The target is aminoglycoside N(6')-acetyltransferase type 1.

Target sequence: MTGLLVRAATNEDVEGWLRLRLALWPHGEEAEFLDDIRRLLDDGRAFVAEEDERLVGFAEFSLRPYAEGCESSPVPYLEGWYVRPDARRRGYGRALVSAFESWAREHGFREVASDVLLENTESQQAHEALGFQEVERLVVYRKELTRE

Starting minibinder sequence: SFFEEVRLLMKQLNRASREAFANRADPGLMEGVYAILRVIKEVARDHPELVGLAQAMMEAESEDEFNDAFTEFVNVYFRLKREAEQ

Here is the predicted structure of the unmutated complex.
């Protein structure tokens, strides 16, 4: 935990943050990601992890009007949380979430929320290790109907 | 019950609106949002605050305006629920 640099994102982080976002969400479009990043910066909705003047991770969040299992509105919602593979297991992931939670407490929020895909067991375990409680699982079904 | 019906509608609204704002190139997604809001107005017809906020969401000109009204809707919902439990 000592020596970890986690801080609020700034305009100087845009290029490094974009690269981390594309690693997390590889099918995203850069122009849309840049628009998202600008909005998040305007609202102060992101933290970055830095090692040797290079970004190694980020956490970004939103204020959602509604979150499953929550009893308040709006709710700070962890939307993206990523650490580069070569920087993992050094505490950056925990430090990023700690910064998010500290921001939420400082701004008077009583709860935070997040979601994880059912198949992503590693992320589920990471959330639980940080004290998140599972409140709901969703299994969604689709059936295409043929005409006739 | 009324509160369980509105809770399920808020869940549907949240999912539909997030999808619609994430896919702004598909205008049909907002029609689904408006359909849910019309159901909310019918279910909550005896609660003018909720109806007014549902209408404000239908009239919103931006995602921010929509979410502000949705936030207030959820806050009114929890206030009414707490009042009903006293």
């Amino acid at each position: 935990m000592t020596g970890l640099l986690v801080r609020a994102a700034t305009n100087e982080d845009v290029e490094g943050w974009l690269r981390l976002r594309l690693a997390l969400w590889p099918h995203g479009e850069e122009a849309e990601f840049l628009d998202d990043i600008r909005r998040l910066l305007d609202d102060g909705r992101a933290f970055v992890a830095e090692e040797d003047e290079r970004l190694v991770g980020f956490a970004e969040f939103s204020l959602r009007p509604y979150a499953e299992g929550c009893e308040s509105s709006p709710v700070p919602y962890l939307e993206g949380w990523y650490v580069r593979p070569d920087a993992r297991r050094r505490g950056y992931g925990r430090a990023l979430v700690s910064a998010f939670e500290s921001w939420a407490r400082e701004h008077g929020f009583r709860e935070v929320a997040s979601d994880v895909l059912l198949e992503n067991t590693e992320s589920q375990q990471a959330h639980e290790a940080l004290g998140f409680q599972e409140v709901e699982r969703l299994v969604v079904y689709r059936k295409e109907l043929t005409r006739e | 019950s009324f509160f369980e019906e509105v809770r399920l509608l808020m869940k549907q609204l949240n999912r539909a609106s997030r999808e619609a704002f994430a896919n702004r190139a598909d205008p049909g997604l907002m029609e689904g949002v408006y359909a849910i809001l019309r159901v909310i107005k019918e279910v909550a017809r005896d609660h003018p605050e909720l109806v007014g906020l549902a209408q404000a969401m239908m009239e919103a000109e931006s995602e921010d305006e929509f979410n502000d009204a949705f936030t207030e809707f959820v806050n009114v919902y929890f206030r009414l629920k707490r009042e009903a439990e006293q």

Every structure and every judgment about binding here comes from computation rather than experiment.

Problem. Lys11, on helix 1 of the binder, rests against the target's Tyr66 and Glu68 and forms a salt bridge with its Glu136. What does K11A do?

Solution. The change is predicted to be advantageous and is carried forward. Ala11 keeps only the Tyr66 contact. A small side chain may fit beside that ring well enough to outweigh the lost salt bridge.

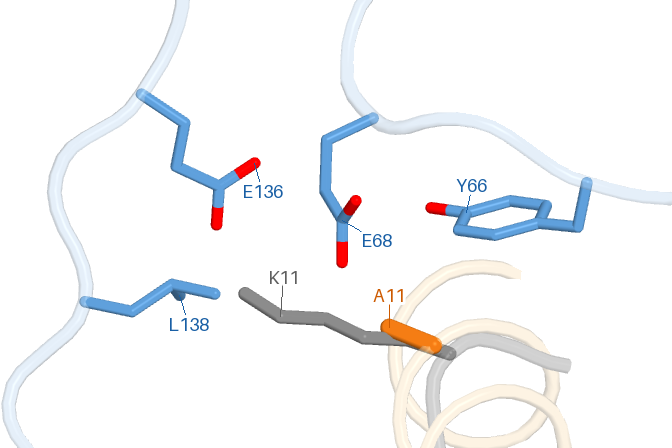
K11A, with the old side chain in gray, the new one in orange, and target residues Tyr66, Glu68, Glu136 and Leu138 in blue. Dashes in these pictures mark polar contacts in a single prediction; the text goes by what most predictions agree on, which may be fewer bonds.

Problem. The binder's Gln12 (helix 1) and Ile36 (helix 2) have no consistent target contact, while Asn75 (helix 4) lies against target Ser73 and hydrogen-bonds to its backbone. How do Q12E, I36V and N75R fare together?

Solution. They are predicted to be advantageous, and all three are kept. Arg75 preserves the Ser73 interactions, while Glu12 and Val36 stay off the interface. Binder Thr71 gains a backbone hydrogen bond to Ser73 but leaves target Pro74, and binder Phe78 leaves target Ser72. No single change can take the credit.

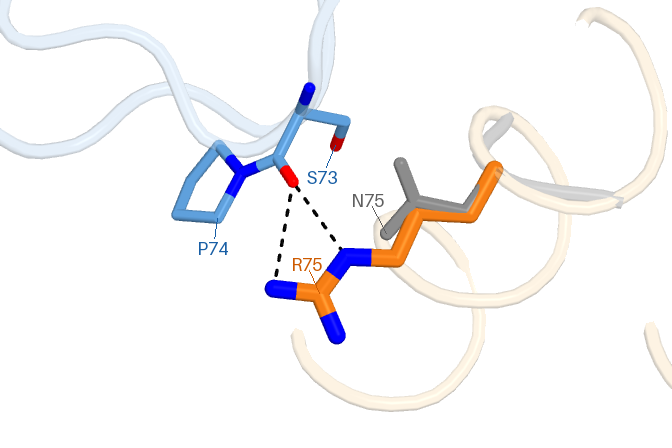
N75R beside target Ser73 and Pro74.

Problem. Binder Arg18 (helix 1) meets the target's like-charged Arg64 and forms a salt bridge with its Glu79. On helix 4, Phe70 covers target Pro65 and Tyr66, and Arg75 bonds to the Ser73 backbone. What follows from R18Y, F70Y and R75T?

Solution. Compared with the best design so far, this set is predicted to be severely damaging, and it is dropped. The binder cannot be placed reliably, so there are no contacts to explain why.

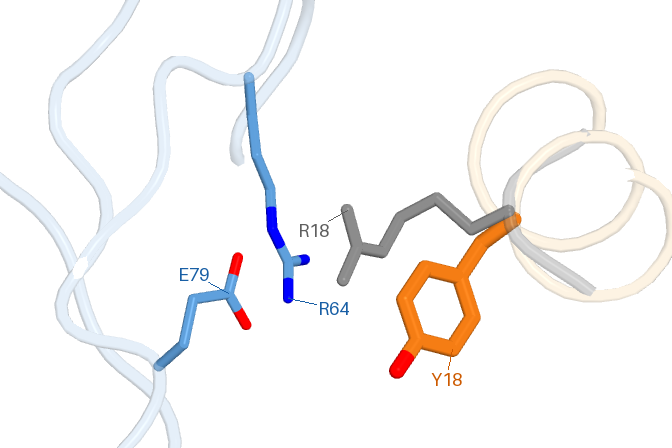
R18Y, overlaid on the earlier design's pose, near target Arg64 and Glu79.

Problem. Arg7, on binder helix 1, only grazes target Tyr66 and Glu136. What is the effect of R7K?

Solution. Lysine is predicted to be tolerated, with no real difference, so Arg7 stays. Lys7 brushes Tyr66 alone. Exchanging flexible, positive side chains at so light a contact probably disturbs little.

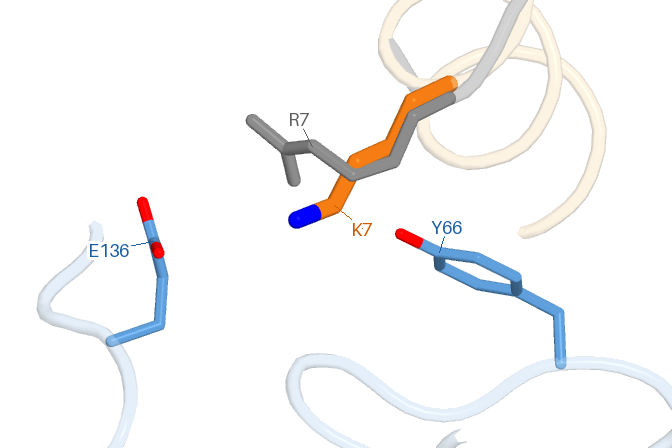
R7K near target Tyr66 and Glu136.

Problem. Binder Asn14, on helix 1, sits against target Tyr66. How does the longer amide of N14Q fare?

Solution. It is predicted to be tolerated, without a gain, and is not adopted. Gln14 contacts target Arg64 and Tyr66 and hydrogen-bonds to the Tyr66 backbone. Binder Ala11 and Phe78 reach target Glu68 and Ser72, respectively, while binder Arg24 nears target Arg39. That repulsion, or the cost of ordering a longer side chain, may offset the new contacts.

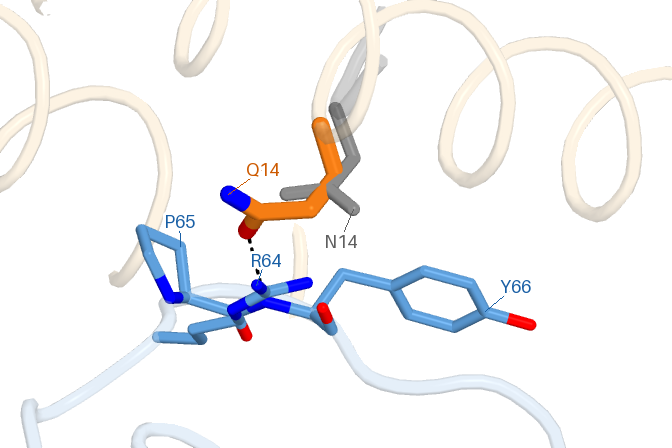
N14Q with target Arg64, Pro65 and Tyr66.

Problem. In the binder, Arg15 (helix 1) skims target Val140, Arg75 bonds to target Ser73, and Phe78 (helix 4) leans on target Glu71. What happens with R15M, R75S and F78Q?

Solution. The trio is predicted to be highly damaging and is discarded. Met15 has no lasting contact and Ser75 hardly reaches Ser73, although Gln78 still meets Glu71 and binder Thr71 regains target Pro74. The lost hydrogen bond at position 75 is a plausible cause, but this round does not isolate it.

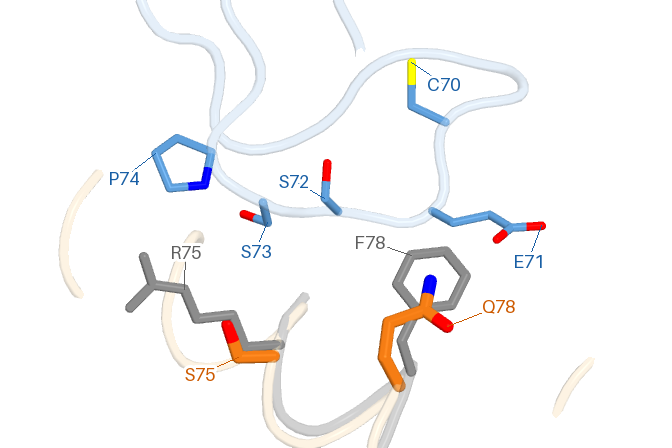
F78Q and R75S along the target stretch from Cys70 to Pro74.

Problem. Binder Arg7 lightly touches target Tyr66 and Glu136, Arg18 engages target Arg64 and Glu79, and Phe70 spans target Pro65 and Tyr66. What do R7P, R18A and F70L do?

Solution. Together they are predicted to be severely damaging, and none is kept. Pro7 grazes Tyr66, Ala18 loses contact, and Leu70 retains only Pro65, though binder Asn14 gains a bond to the Tyr66 backbone. Thinner packing and a proline within a helix could both contribute.

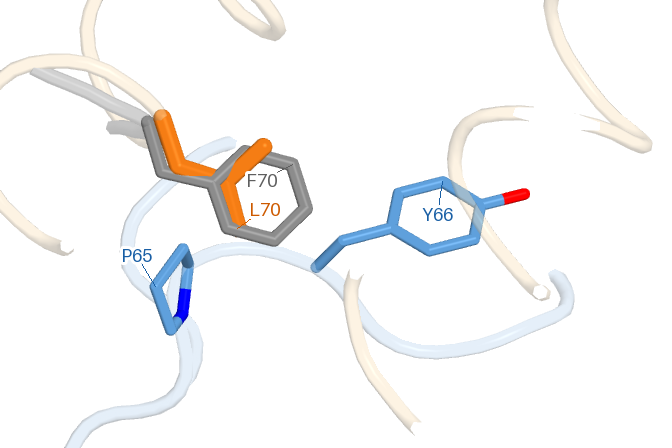
F70L against target Pro65 and Tyr66.

Problem. What does R18A do alone, removing the binder side chain that lies against target Arg64 and pairs with Glu79?

Solution. This change is predicted to be damaging, though less so than the triple change, and Arg18 is retained. Ala18 has no stable contact. Binder Ala11 loses target Tyr66, while Asn14 bonds to that residue's backbone. The long arginine may help seat helix 1 on the target.

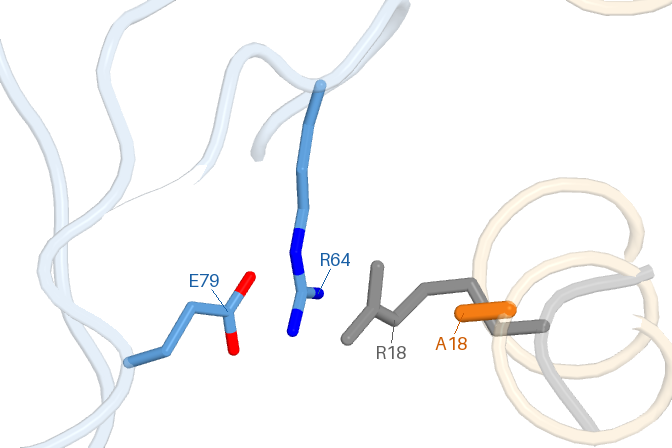
R18A near target Arg64 and Glu79.

Problem. Binder Arg7 brushes target Tyr66 and Glu136, Asn14 rests on Tyr66, and Arg75 bonds to the target's Ser73 backbone. How do R7K, N14D and R75Q fare?

Solution. The combination is predicted to be tolerated, about level with the best design so far, which stands. Lys7 grazes Tyr66, Asp14 rests on it, and Gln75 keeps the Ser73 bond, suggesting that another hydrogen-bond donor can replace arginine. The binder's Arg18 loses its salt bridge and its Val74 leaves Tyr66, perhaps balanced by renewed contacts with target Ser72 and Pro74.

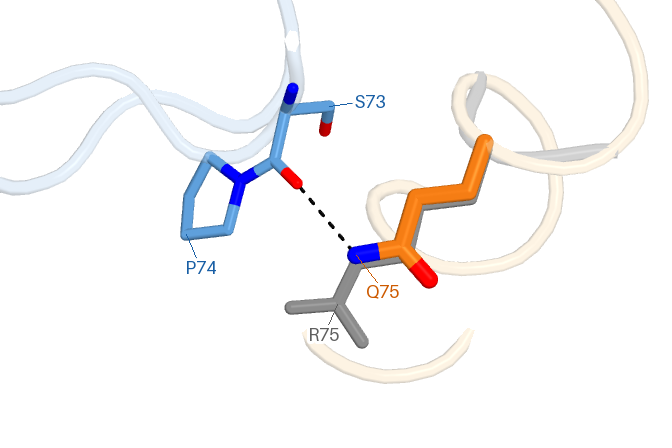
R75Q beside target Ser73 and Pro74.

Problem. The methyl group of binder Ala11 sits against target Tyr66. What comes of A11L?

Solution. Leucine is predicted to be damaging, so alanine remains. Leu11 makes only glancing contact with target Tyr66, Glu68 and Leu138, and binder Asn14 no longer rests on Tyr66. The extra bulk probably holds helix 1 away from the ring.

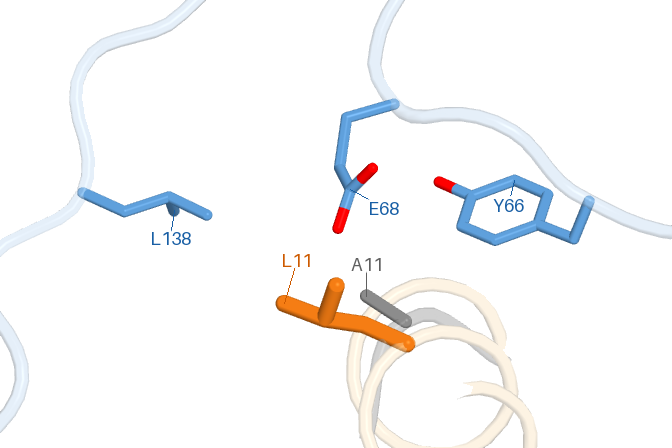
A11L among target Tyr66, Glu68 and Leu138.

Problem. Binder Arg75 lies along target Ser73 and hydrogen-bonds to its backbone. What does the charge reversal R75E do?

Solution. The reversal is predicted to be strongly damaging and is rejected. Glu75 still touches Ser73 but makes no hydrogen bond. Binder Val74 loses target Tyr66, although contacts with target Ser72 and Pro74 return. Glutamate cannot donate to a backbone carbonyl, and its charge probably suits this acidic loop poorly.

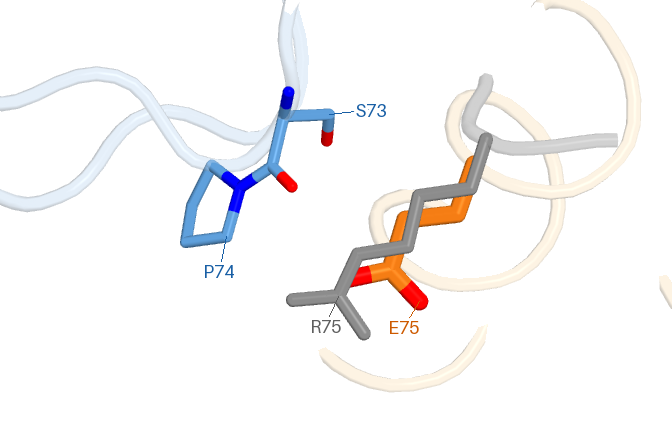
R75E beside target Ser73 and Pro74.

Problem. Binder Arg7 has only faint contact with target Tyr66 and Glu136. How does the design respond to R7F?

Solution. The change is predicted to be severely damaging and is set aside. Phe7 just skims Tyr66, and the binder shifts on the target. A rigid, nonpolar ring may be hard to accommodate where a flexible, polar chain fits.

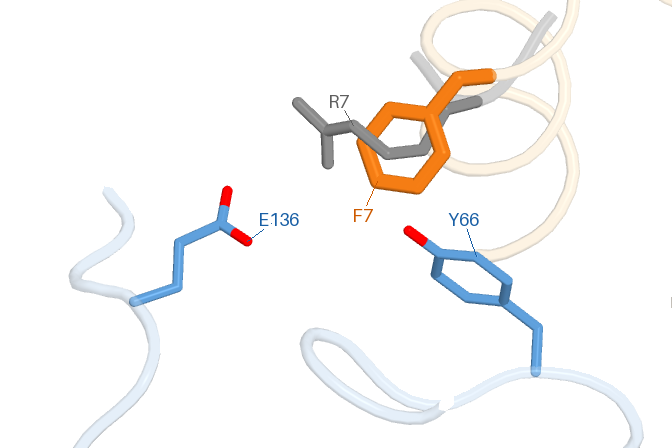
R7F near target Tyr66 and Glu136.

Problem. What happens when R75Y puts an aromatic ring in place of the binder arginine that bonds to target Ser73?

Solution. Tyrosine is predicted to be highly damaging, and Arg75 stays. No dependable bound arrangement emerges, so any reason is tentative, but the stiff ring may be unable to aim its hydroxyl at the Ser73 backbone.

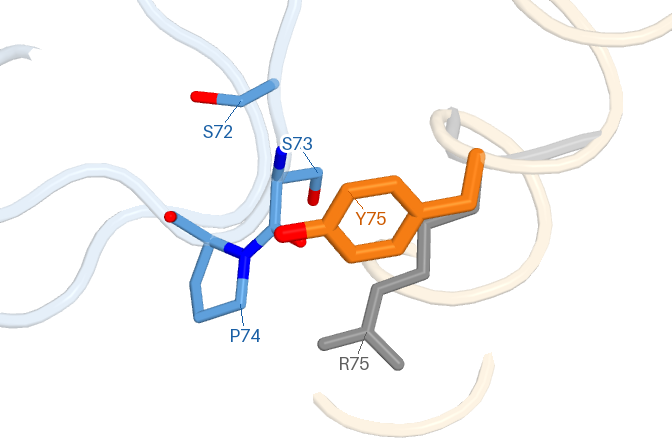
R75Y, overlaid on the earlier design's pose, with target Ser72, Ser73 and Pro74.

Problem. Binder Asn14 rests against target Tyr66. What is the result of shortening it with N14S?

Solution. Serine is predicted to be advantageous and joins the best design so far. Ser14 hydrogen-bonds to the Tyr66 backbone, while binder Arg18 loses its salt bridge with target Glu79. Glutamine also bonds to that backbone without a gain, so the benefit may lie in doing so with a small, less flexible side chain.

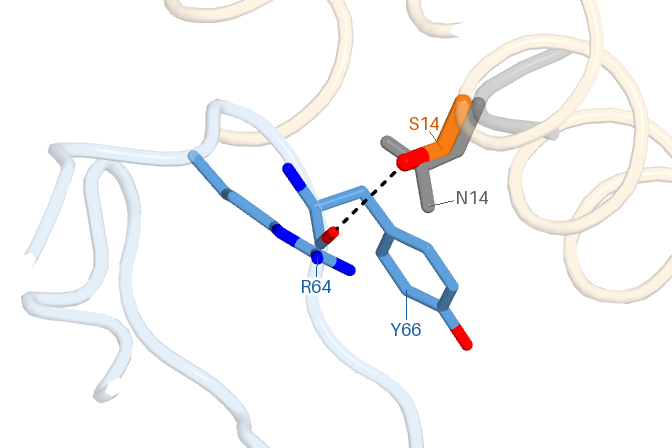
N14S with target Arg64 and Tyr66.

Problem. Binder Arg18 now lies against target Arg64 alone, despite their like charges. How does R18P fare?

Solution. It is predicted to be damaging and is not kept. Pro18 has no regular target contact, though binder Arg15 settles against target Leu138. Losing arginine's reach probably matters, and proline may also strain helix 1.

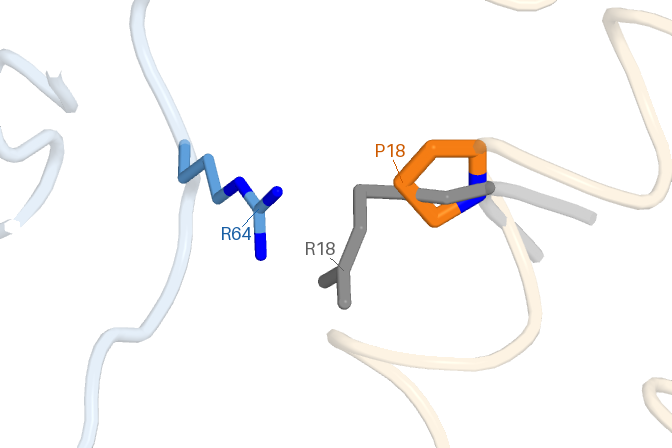
R18P near target Arg64.

Problem. In the best design so far, binder Arg7 forms a salt bridge with target Glu136. What does R7Q do?

Solution. With little difference either way, glutamine is predicted to be tolerated, and Arg7 remains. Gln7 hydrogen-bonds to target Tyr66 instead, so one polar interaction seems to substitute for another.

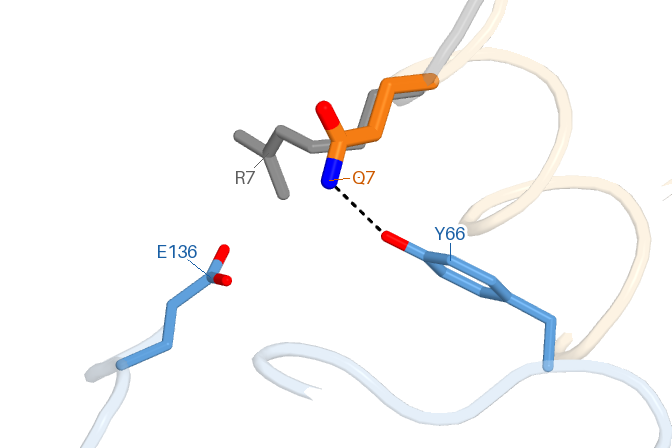
R7Q near target Tyr66 and Glu136.

Problem. The binder's Arg7, Arg18 and Phe78 contact the target's Glu136, Arg64 and Glu71, respectively. What follows from R7Y, R18E and F78E?

Solution. This round is predicted to be severely damaging, and its changes are dropped. The binder's placement is too uncertain to read contacts from. A ring at position 7 and an acid beside Glu71 are both suspects, but the effects cannot be separated.

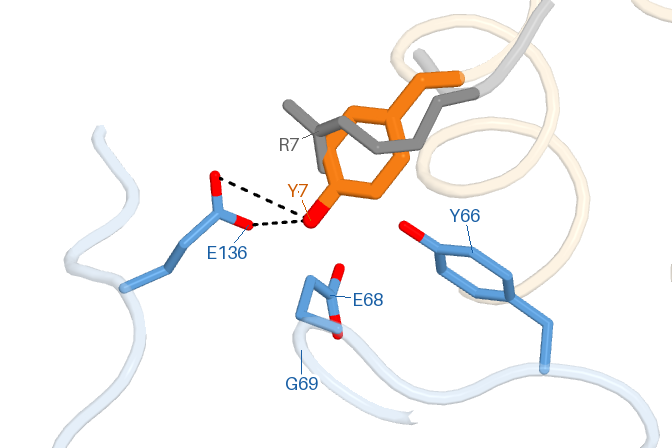
R7Y with target Tyr66, Glu68, Gly69 and Glu136.

Problem. Binder Thr71, on helix 4, touches target Ser73 and makes a backbone hydrogen bond to it. What is the effect of T71I?

Solution. The change is predicted to be tolerated but brings no clear gain, so threonine stays. Ile71 nestles against target Pro65, Ser73 and Pro74 without the hydrogen bond. Broader nonpolar contact may make up for that loss.

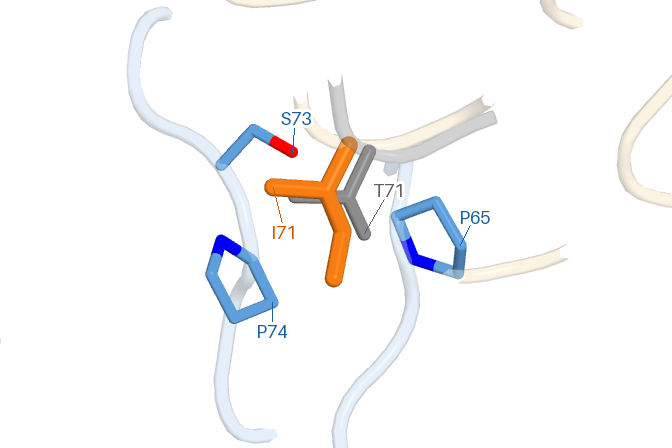
T71I among target Pro65, Ser73 and Pro74.

Problem. Binder Arg18 sits against the positively charged target Arg64. What happens with R18M, which offers a long, neutral chain?

Solution. Methionine is predicted to be damaging and is not adopted. Met18 still lies against Arg64 and removes the like-charge pairing, so the contacts do not explain the result. Arginine may benefit from longer-range attraction to this generally acidic target.

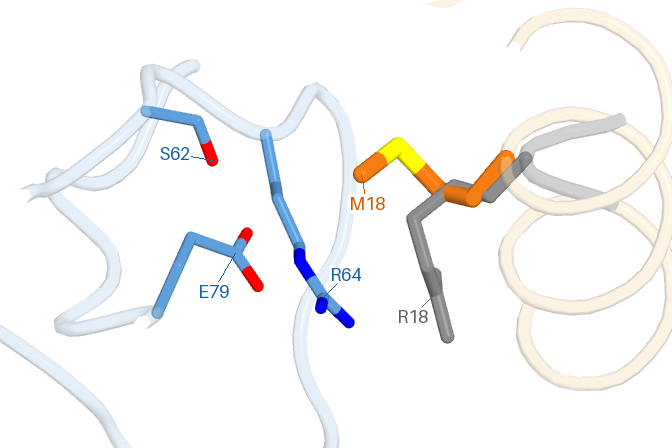
R18M with target Ser62, Arg64 and Glu79.

The best design overall carries K11A, Q12E, N14S, I36V and N75R. Together these are predicted to be highly advantageous relative to the start, and the interface is modelled with confidence.

Final sequence: SFFEEVRLLMAELSRASREAFANRADPGLMEGVYAVLRVIKEVARDHPELVGLAQAMMEAESEDEFNDAFTEFVRVYFRLKREAEQ

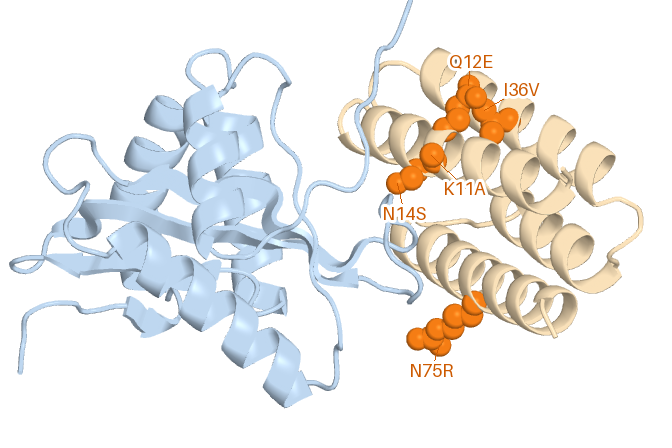
The final complex, with the target in pale blue, the binder in pale orange, and side chains that differ from the start as orange spheres.

The predictions favor a binder whose helices 1 and 4 close around the target loop from Pro65 to Ser73. On helix 1, that means Met10 and a small Ala11 against target Tyr66, with a compact Ser14 bonding to its backbone. Position 7 suits a flexible, polar residue such as arginine, lysine or glutamine. Position 18 prefers arginine, even beside target Arg64 and without a salt bridge.

On helix 4, the favored design sets Asn67 and Phe70 against target Pro65, Phe70 and Val74 against Tyr66, and Phe78 against Glu71, although none of these binder residues is tested alone. Position 71 accepts threonine or isoleucine. Position 75 appears to need a donor that reaches the target's Ser73 backbone, as arginine and glutamine do. The predictions argue against phenylalanine at binder position 7, bulk at 11, alanine, proline or methionine at 18, and glutamate or tyrosine at 75.